Editing a minibinder against Endochitinase 33

The surface this binder covers on Endochitinase 33, a chitin-cleaving enzyme, is made mostly of loops, with a few stretches of strand and helix among them. It mixes polar and acidic side chains with aromatic rings and prolines. The binder has 63 residues, arranged as a short leading loop and two helices.

The target sequence: MPSLTALASLLALVPSALAGWNVNSKQNIAVYWGQNSANSQSTQQRLSFYCNDANINVIDIAFLNGITPPMTNFANAGDRCTPFSDNPWLLQCPEIEADIKTCQANGKTILLSLGGDSYTQGGWSSTGAAQSAADQVWAMFGPVQSGSSVHRPFGSAVVDGFDFDFEATTNNLAAFGAQLKSRTNAAGGKKYYFSAAPQCFFPDAAVGALINAVPMDWIQIQFYNNPCGVSGFTPGTSTQNNYNYQTWENWAKTSPNPNVKLLVGIPAGPGAGRGYVSGSQLTSVFQYSKGFSTFAGAMMWDMSQLYQNTGFETQVVNALR

The starting binder sequence: RRYSKMSRQEAEVTLKRAERIAEMVEEKLKDPKVGGEERAKLEEYLELAYKMIANVRRRLAEM

The two are predicted to dock like this:
Amino acid sequence: MPSLTALASLLALVPSALAGWNVNSKQNIAVYWGQNSANSQSTQQRLSFYCNDANINVIDIAFLNGITPPMTNFANAGDRCTPFSDNPWLLQCPEIEADIKTCQANGKTILLSLGGDSYTQGGWSSTGAAQSAADQVWAMFGPVQSGSSVHRPFGSAVVDGFDFDFEATTNNLAAFGAQLKSRTNAAGGKKYYFSAAPQCFFPDAAVGALINAVPMDWIQIQFYNNPCGVSGFTPGTSTQNNYNYQTWENWAKTSPNPNVKLLVGIPAGPGAGRGYVSGSQLTSVFQYSKGFSTFAGAMMWDMSQLYQNTGFETQVVNALR
Amino acid sequence: RRYSKMSRQEAEVTLKRAERIAEMVEEKLKDPKVGGEERAKLEEYLELAYKMIANVRRRLAEM
């Protein structure tokens, strides 16, 4: 029998170094967590529960759903948070603080997702106001700034980057994104990732100007809820009348980041959105999409739907191979 | 167009949270000591609550 020392050495040879975002992989999986779209107390567990899943690389924490003023919504996870005394919309979340650190220790890439369905603020009236808002978001979720009085919903935890999931035109969003990118570039210490989640219709009215102006690491396109989604994919032909991955591939060639990657975003279950696919349709749309140089894997909406949909995660993993 | 669908149950929870915030802020605004910048901030938060309530009620009506 191998000694306990030999067993420990074997475990040390299988590090979690590839558990997070990998720009060289076509098998990245990003999943949104925080909105509990399956909507039961049991369908969304605390964040760290999901970071034991070896198949998931990225978790997008949804959402900072207001920026000026700041607002957060984490559905049932918010029940374990406390509103700040001077801003009832903003949650102080020590459980999420601890869980971000646990997930990062497990090698996961943890993004904060900005916007979502309930973001209604419309952006900013000037580029200066947008830049000031970016500095506030950076102070709230980036490295702790000595002497800052800005509220920190996740305490001492530092997110690995930001996802832009705006649903309507947001004034001066490109200036906001550029300023936030500038702060992350100047910080050092670790890589901060930038992603956006446009609808598959091209161009996207909400984030189109942003992604044309600010370098993104990846775009996790919502290939659902619209005719251009994965349910519109026609197996057995390179000509696609509906599924428009090719349009996004063409855009990527002109993107501010010449190495930008694309994730195919899908509903994680039949209740997560219109255009859910499984089985052979799932397999064939991913086989088609893998043929593109920008393809880097899948995004799913959302974790609560994924975990109640027995066997689906395995289907996605298999489709990505 | 984005599928921005709160489930019906998620929309109901969001509505209750916004209604609770509106009630709390309305109660704070009754205090005669609340004025100036503090009052303006609370009024902004109340307006945000009313917008959320209207938005979510509209979505519930479409379900």

Every structure and outcome here is computed, and none has been confirmed by experiment. Each variant is made from the best design so far, called the template, and compared with it.

With threonine in place of Tyr3, in the leading loop, the binder is predicted to bind about as tightly as the template. The starting design has no reliable placement on the target, and Thr3 finds no consistent partner. Tyrosine stays.

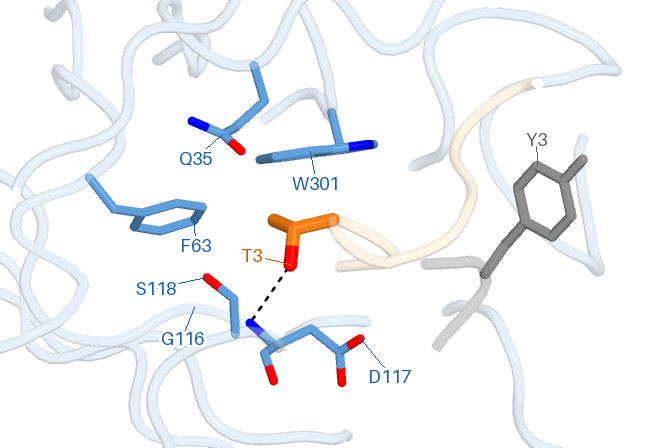
Threonine in place of Tyr3 near target Asp117, Ser118 and Trp301, with the old binder overlaid on the new pose, the old side chain gray, the new one orange and target residues blue. Each close-up shows one of several predicted models, with close polar atoms joined by dashes; some don't hold up in repeat predictions, and the text doesn't count them.

Phenylalanine in place of Tyr45, in the second helix, is modelled as affinity-neutral. The edit removes a hydroxyl, but neither version settles convincingly on the target, so there are no contacts to compare. The template is unchanged.

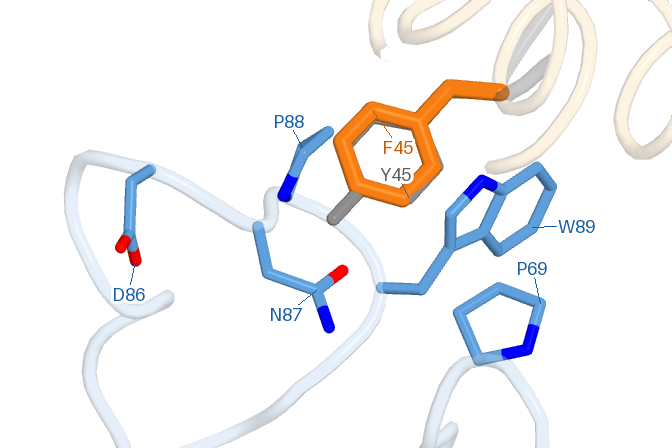
Phenylalanine in place of Tyr45, with target Pro69, Asp86, Asn87, Pro88 and Trp89.

As a result of arginine in place of Val13, in the first helix, a great deal of predicted affinity is gained. The binder now has a defined position, with Arg13 forming a salt bridge to the target's Asp79 and a hydrogen bond to the backbone of target Ala75. Valine has neither the reach nor the charge for this, so arginine plausibly supplies a missing anchor. This variant becomes the template.

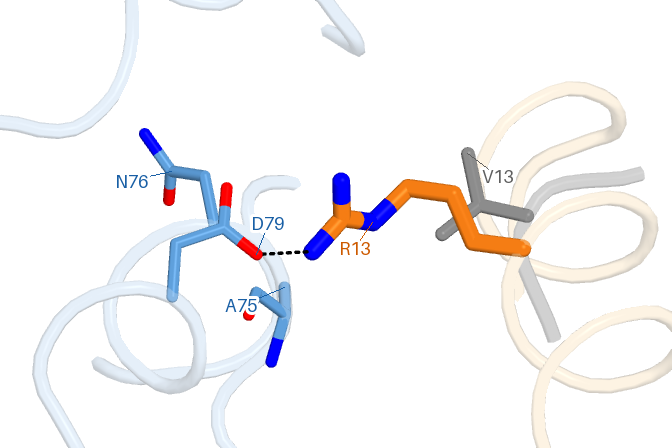
Arginine in place of Val13, with target Ala75, Asn76 and Asp79.

The variant with histidine in place of Asn55, in the second helix, is expected to bind more strongly. Asparagine only grazes the target's Asp117 and Thr120, whereas histidine hydrogen-bonds to the backbone of the first and rests against the second. Its larger polar ring seems to close a gap. Elsewhere, binder Met6 meets target Asp117, and binder Leu48 leaves target Met71. The edit is carried forward.

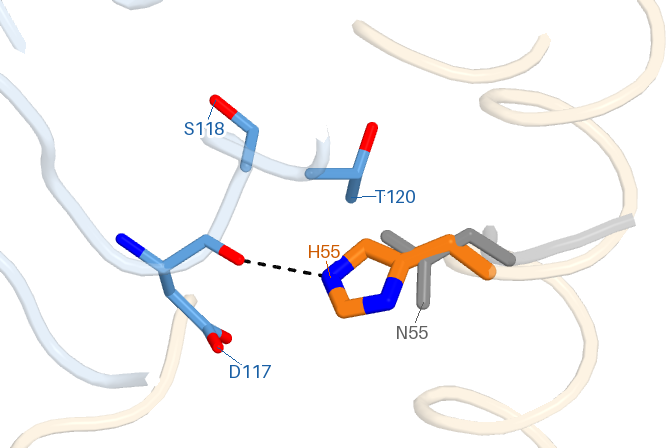
Histidine in place of Asn55, with target Asp117, Ser118 and Thr120.

So here's the deal with asparagine in place of Ile21, in the first helix: it is predicted to bind far worse. Isoleucine lies against the target's Pro88 and Trp89, and with asparagine the binder can no longer be placed reliably. A polar amide is probably a poor cover for those two rings. Ile21 stays.

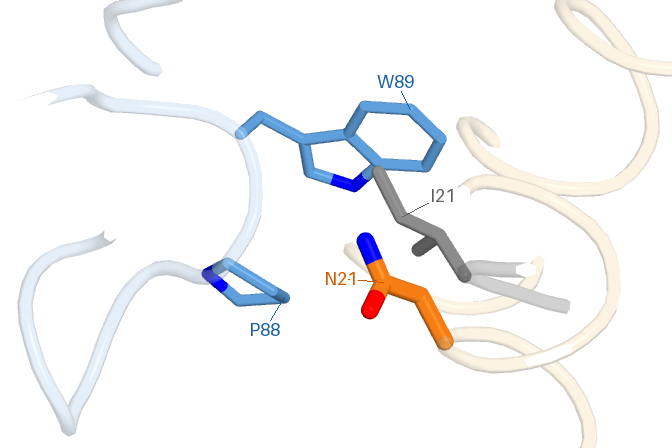
Asparagine in place of Ile21, with target Pro88 and Trp89.

With tryptophan in place of Ala49, in the second helix, the binder is expected to hold on much less tightly. Alanine's methyl group sits against the target's Trp89, while the variant has no dependable binding position. There is likely no room for a second bulky ring here, and the edit is dropped.

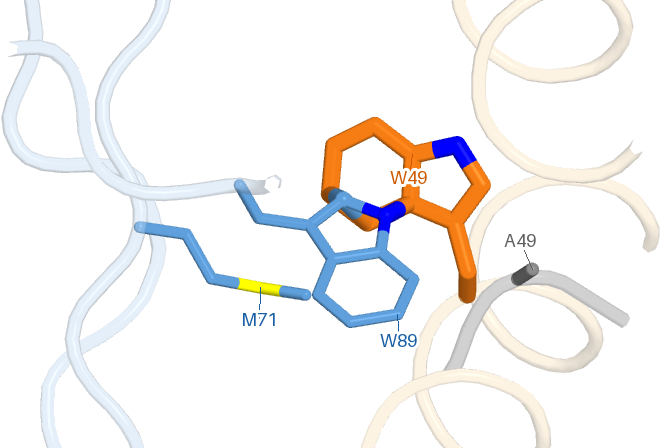
Tryptophan in place of Ala49, with target Met71 and Trp89.

Threonine in place of Gln9, in the first helix, together with threonine in place of Tyr45, is modelled as strongly affinity-reducing. Thr9 keeps glutamine's contacts with the target's Asn39 and adds a hydrogen bond, and a few contacts appear elsewhere. Tyr45, however, lies across the target's Pro69, Asn87, Pro88 and Trp89 and hydrogen-bonds with target Asp86 and Trp89, while Thr45 retains only the Pro88 contact. That loss is the likelier cause, although the edits are not tested separately. Neither is kept.

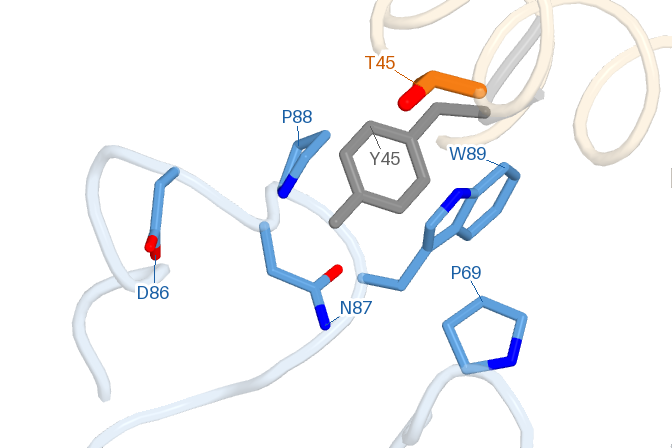
Threonine in place of Tyr45, with target Pro69, Asp86, Asn87, Pro88 and Trp89.

As a result of glutamate in place of Arg13, predicted affinity is lost. In the template, arginine leans on the target's Ala75 and Asn76 and pairs with its Asp79. Glutamate makes no lasting contact, presumably because its negative charge is unwelcome beside the aspartate. Arg13 remains.

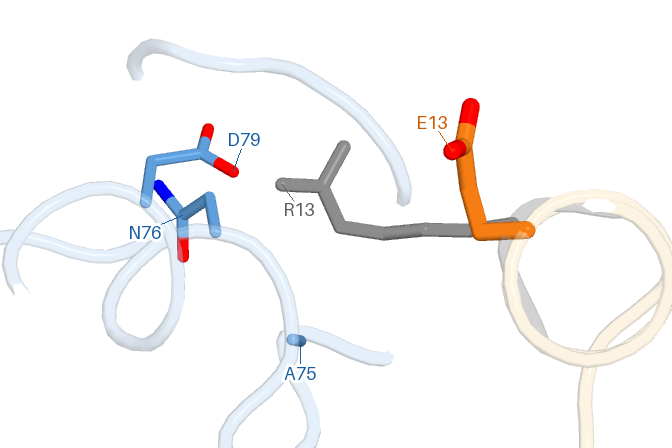
Glutamate in place of Arg13, with target Ala75, Asn76 and Asp79.

The variant with phenylalanine in place of Gln9 and glycine in place of Leu48, in the second helix, is predicted to bind more strongly. Phe9 preserves the contacts with the target's Asn39 and extends over its Ser40 and Gln41. Gly48 gives up leucine's packing against target Pro69 and Trp89 and merely brushes the tryptophan. Meanwhile, binder Met52 reaches that same ring, and binder His55 gains a hydrogen bond to target Asp117. The broad phenyl ring may explain the gain, but the credit cannot be divided. Both edits enter the template.

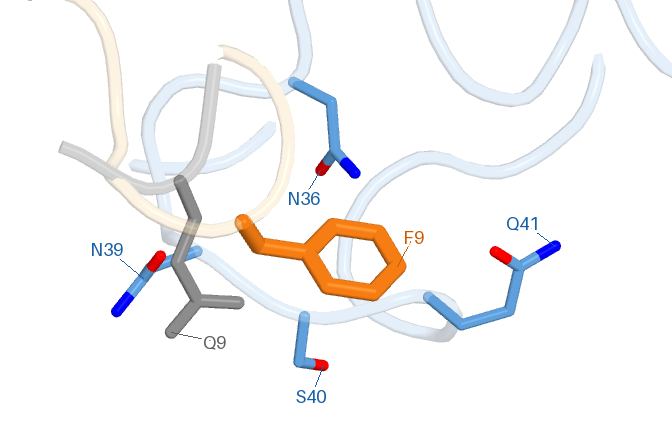
Phenylalanine in place of Gln9, with target Asn36, Asn39, Ser40 and Gln41.

Here's the deal with valine in place of Ala18, in the first helix: computed binding is far worse. Both side chains touch the target's Trp89, but binder Met52 now loses that ring, and binder Tyr3 loses its backbone hydrogen bond to target Asn225. The branched side chain may wedge the binder out of position. Alanine stays.

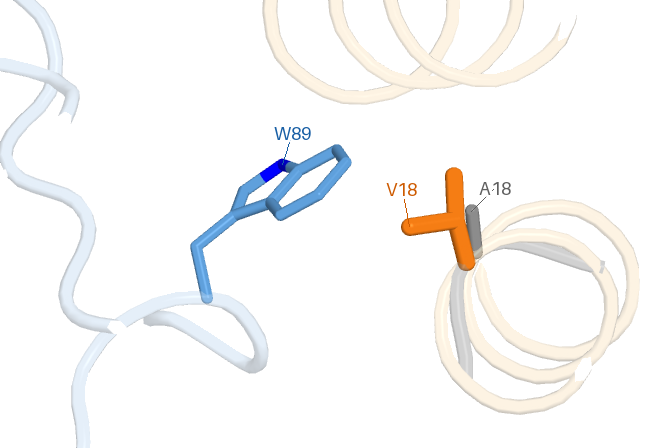
Valine in place of Ala18, with target Trp89.

With alanine in place of Gly48, the binder is predicted to bind more tightly. Where glycine hardly reaches the target's Trp89, alanine nestles against both it and target Met71. The methyl group probably fills a small space, and alanine also generally supports a helix better than glycine does. This variant becomes the template.

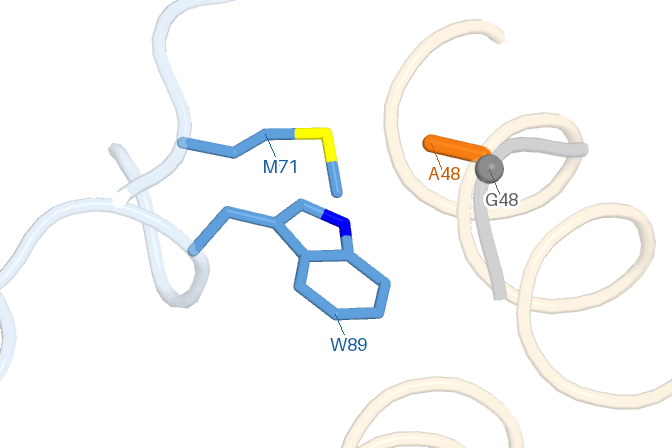
Alanine in place of Gly48, with target Met71 and Trp89.

Arginine in place of Tyr3, combined with leucine in place of Tyr45, is modelled as affinity-reducing. Arg3 keeps tyrosine's contacts with the target's Glu167, Gln222 and Asn225, adding hydrogen bonds as well as salt bridges to target Asp165 and Asp204. Leu45, though, loses target Pro88 and the hydrogen bond to the backbone of target Asp86. Binder Ser7 also slips off target Ser37, and binder Arg8 and Phe9 lose their backbone bonds to target Asn39. These losses appear to outweigh the new charge pairs, though either edit could be responsible. Both are dropped.

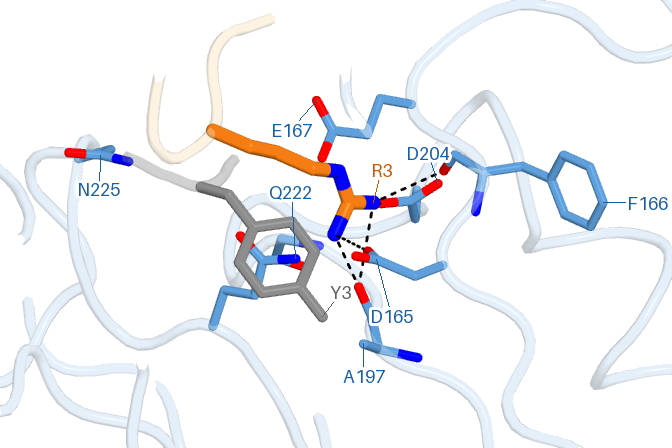
Arginine in place of Tyr3, with target Asp165, Glu167, Asp204, Gln222 and Asn225.

As a result of tryptophan in place of Tyr3, predicted affinity is neither clearly gained nor lost. The larger ring rests on the target's Asn225 and Arg274 instead of its Glu167 and Gln222. The backbone bond to Asn225 disappears, as does a hydrogen bond from binder Glu10 to target Asn76. It looks like an even trade, and the template keeps tyrosine.

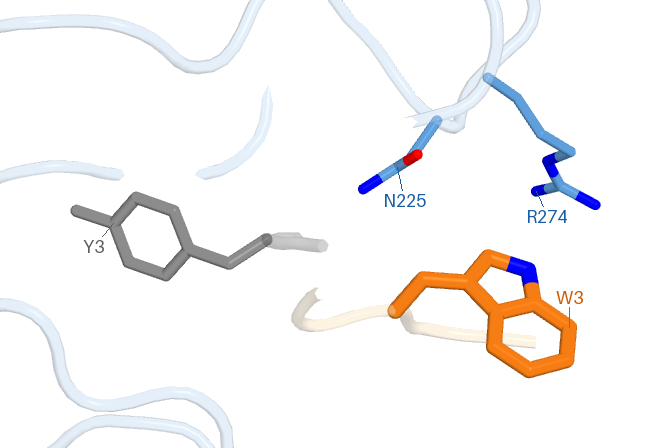
Tryptophan in place of Tyr3, with target Asn225 and Arg274 and the old binder overlaid on the new pose.

The variant with leucine in place of both Arg8, in the first helix, and Ala49 is expected to bind much less strongly. Leu8 keeps the backbone hydrogen bond to the target's Asn39. Leu49 loses target Trp89 and only skims target Met71. Although binder Arg17 gains packing against Trp89, binder Met24 and Tyr45 come away from target Pro88, and Tyr45 loses its bond to target Asp86. Crowding at position 49 would fit the earlier tryptophan result there, but a cost from Leu8 cannot be excluded. Neither edit is kept.

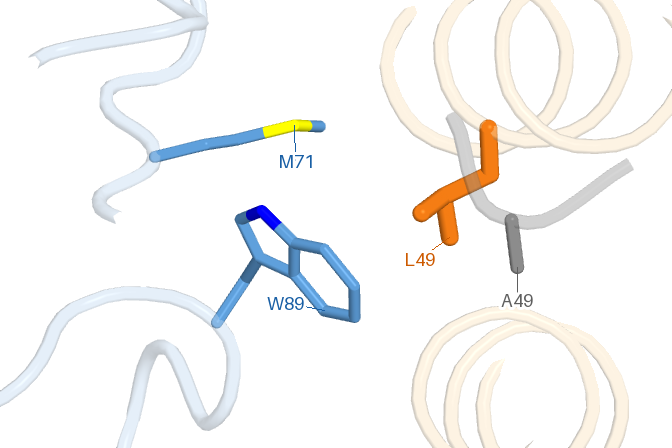
Leucine in place of Ala49, with target Met71 and Trp89.

The best design overall carries phenylalanine in place of Gln9, arginine in place of Val13, alanine in place of Leu48 and histidine in place of Asn55. Its interface is modelled with confidence, and it is predicted to bind far better than the start.

Its sequence: RRYSKMSRFEAERTLKRAERIAEMVEEKLKDPKVGGEERAKLEEYLEAAYKMIAHVRRRLAEM

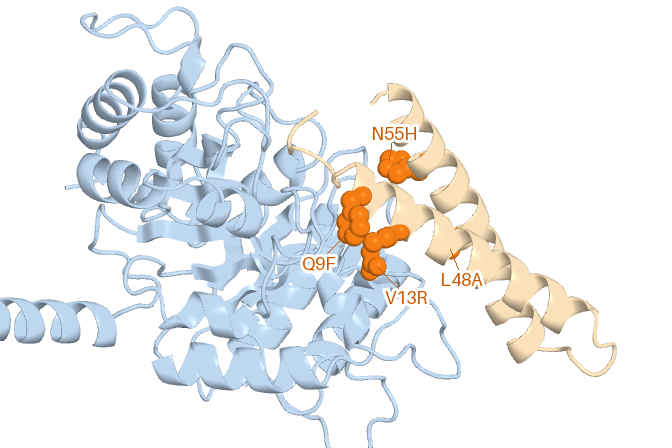
The whole final complex, with the target pale blue, the binder pale orange and the side chains that differ from the start as orange spheres.

The predictions favor a binder that fits closely around the target's Pro88 and Trp89. On the binder, that means a hydrophobic side chain such as isoleucine at 21, small alanines at 18, 48 and 49, and probably tyrosine at 45, whose smaller replacements appear only in paired edits. They also favor a long, positive arginine at 13 for target Asp79, a histidine at 55 for target Asp117 and Thr120, and, less certainly, phenylalanine at 9 along the target's Asn39 loop. Binder position 3 looks more tolerant. The things to avoid are extra bulk at 18 or 49, a polar amide at 21, a negative charge at 13, and new salt bridges that come at the expense of existing packing and backbone hydrogen bonds.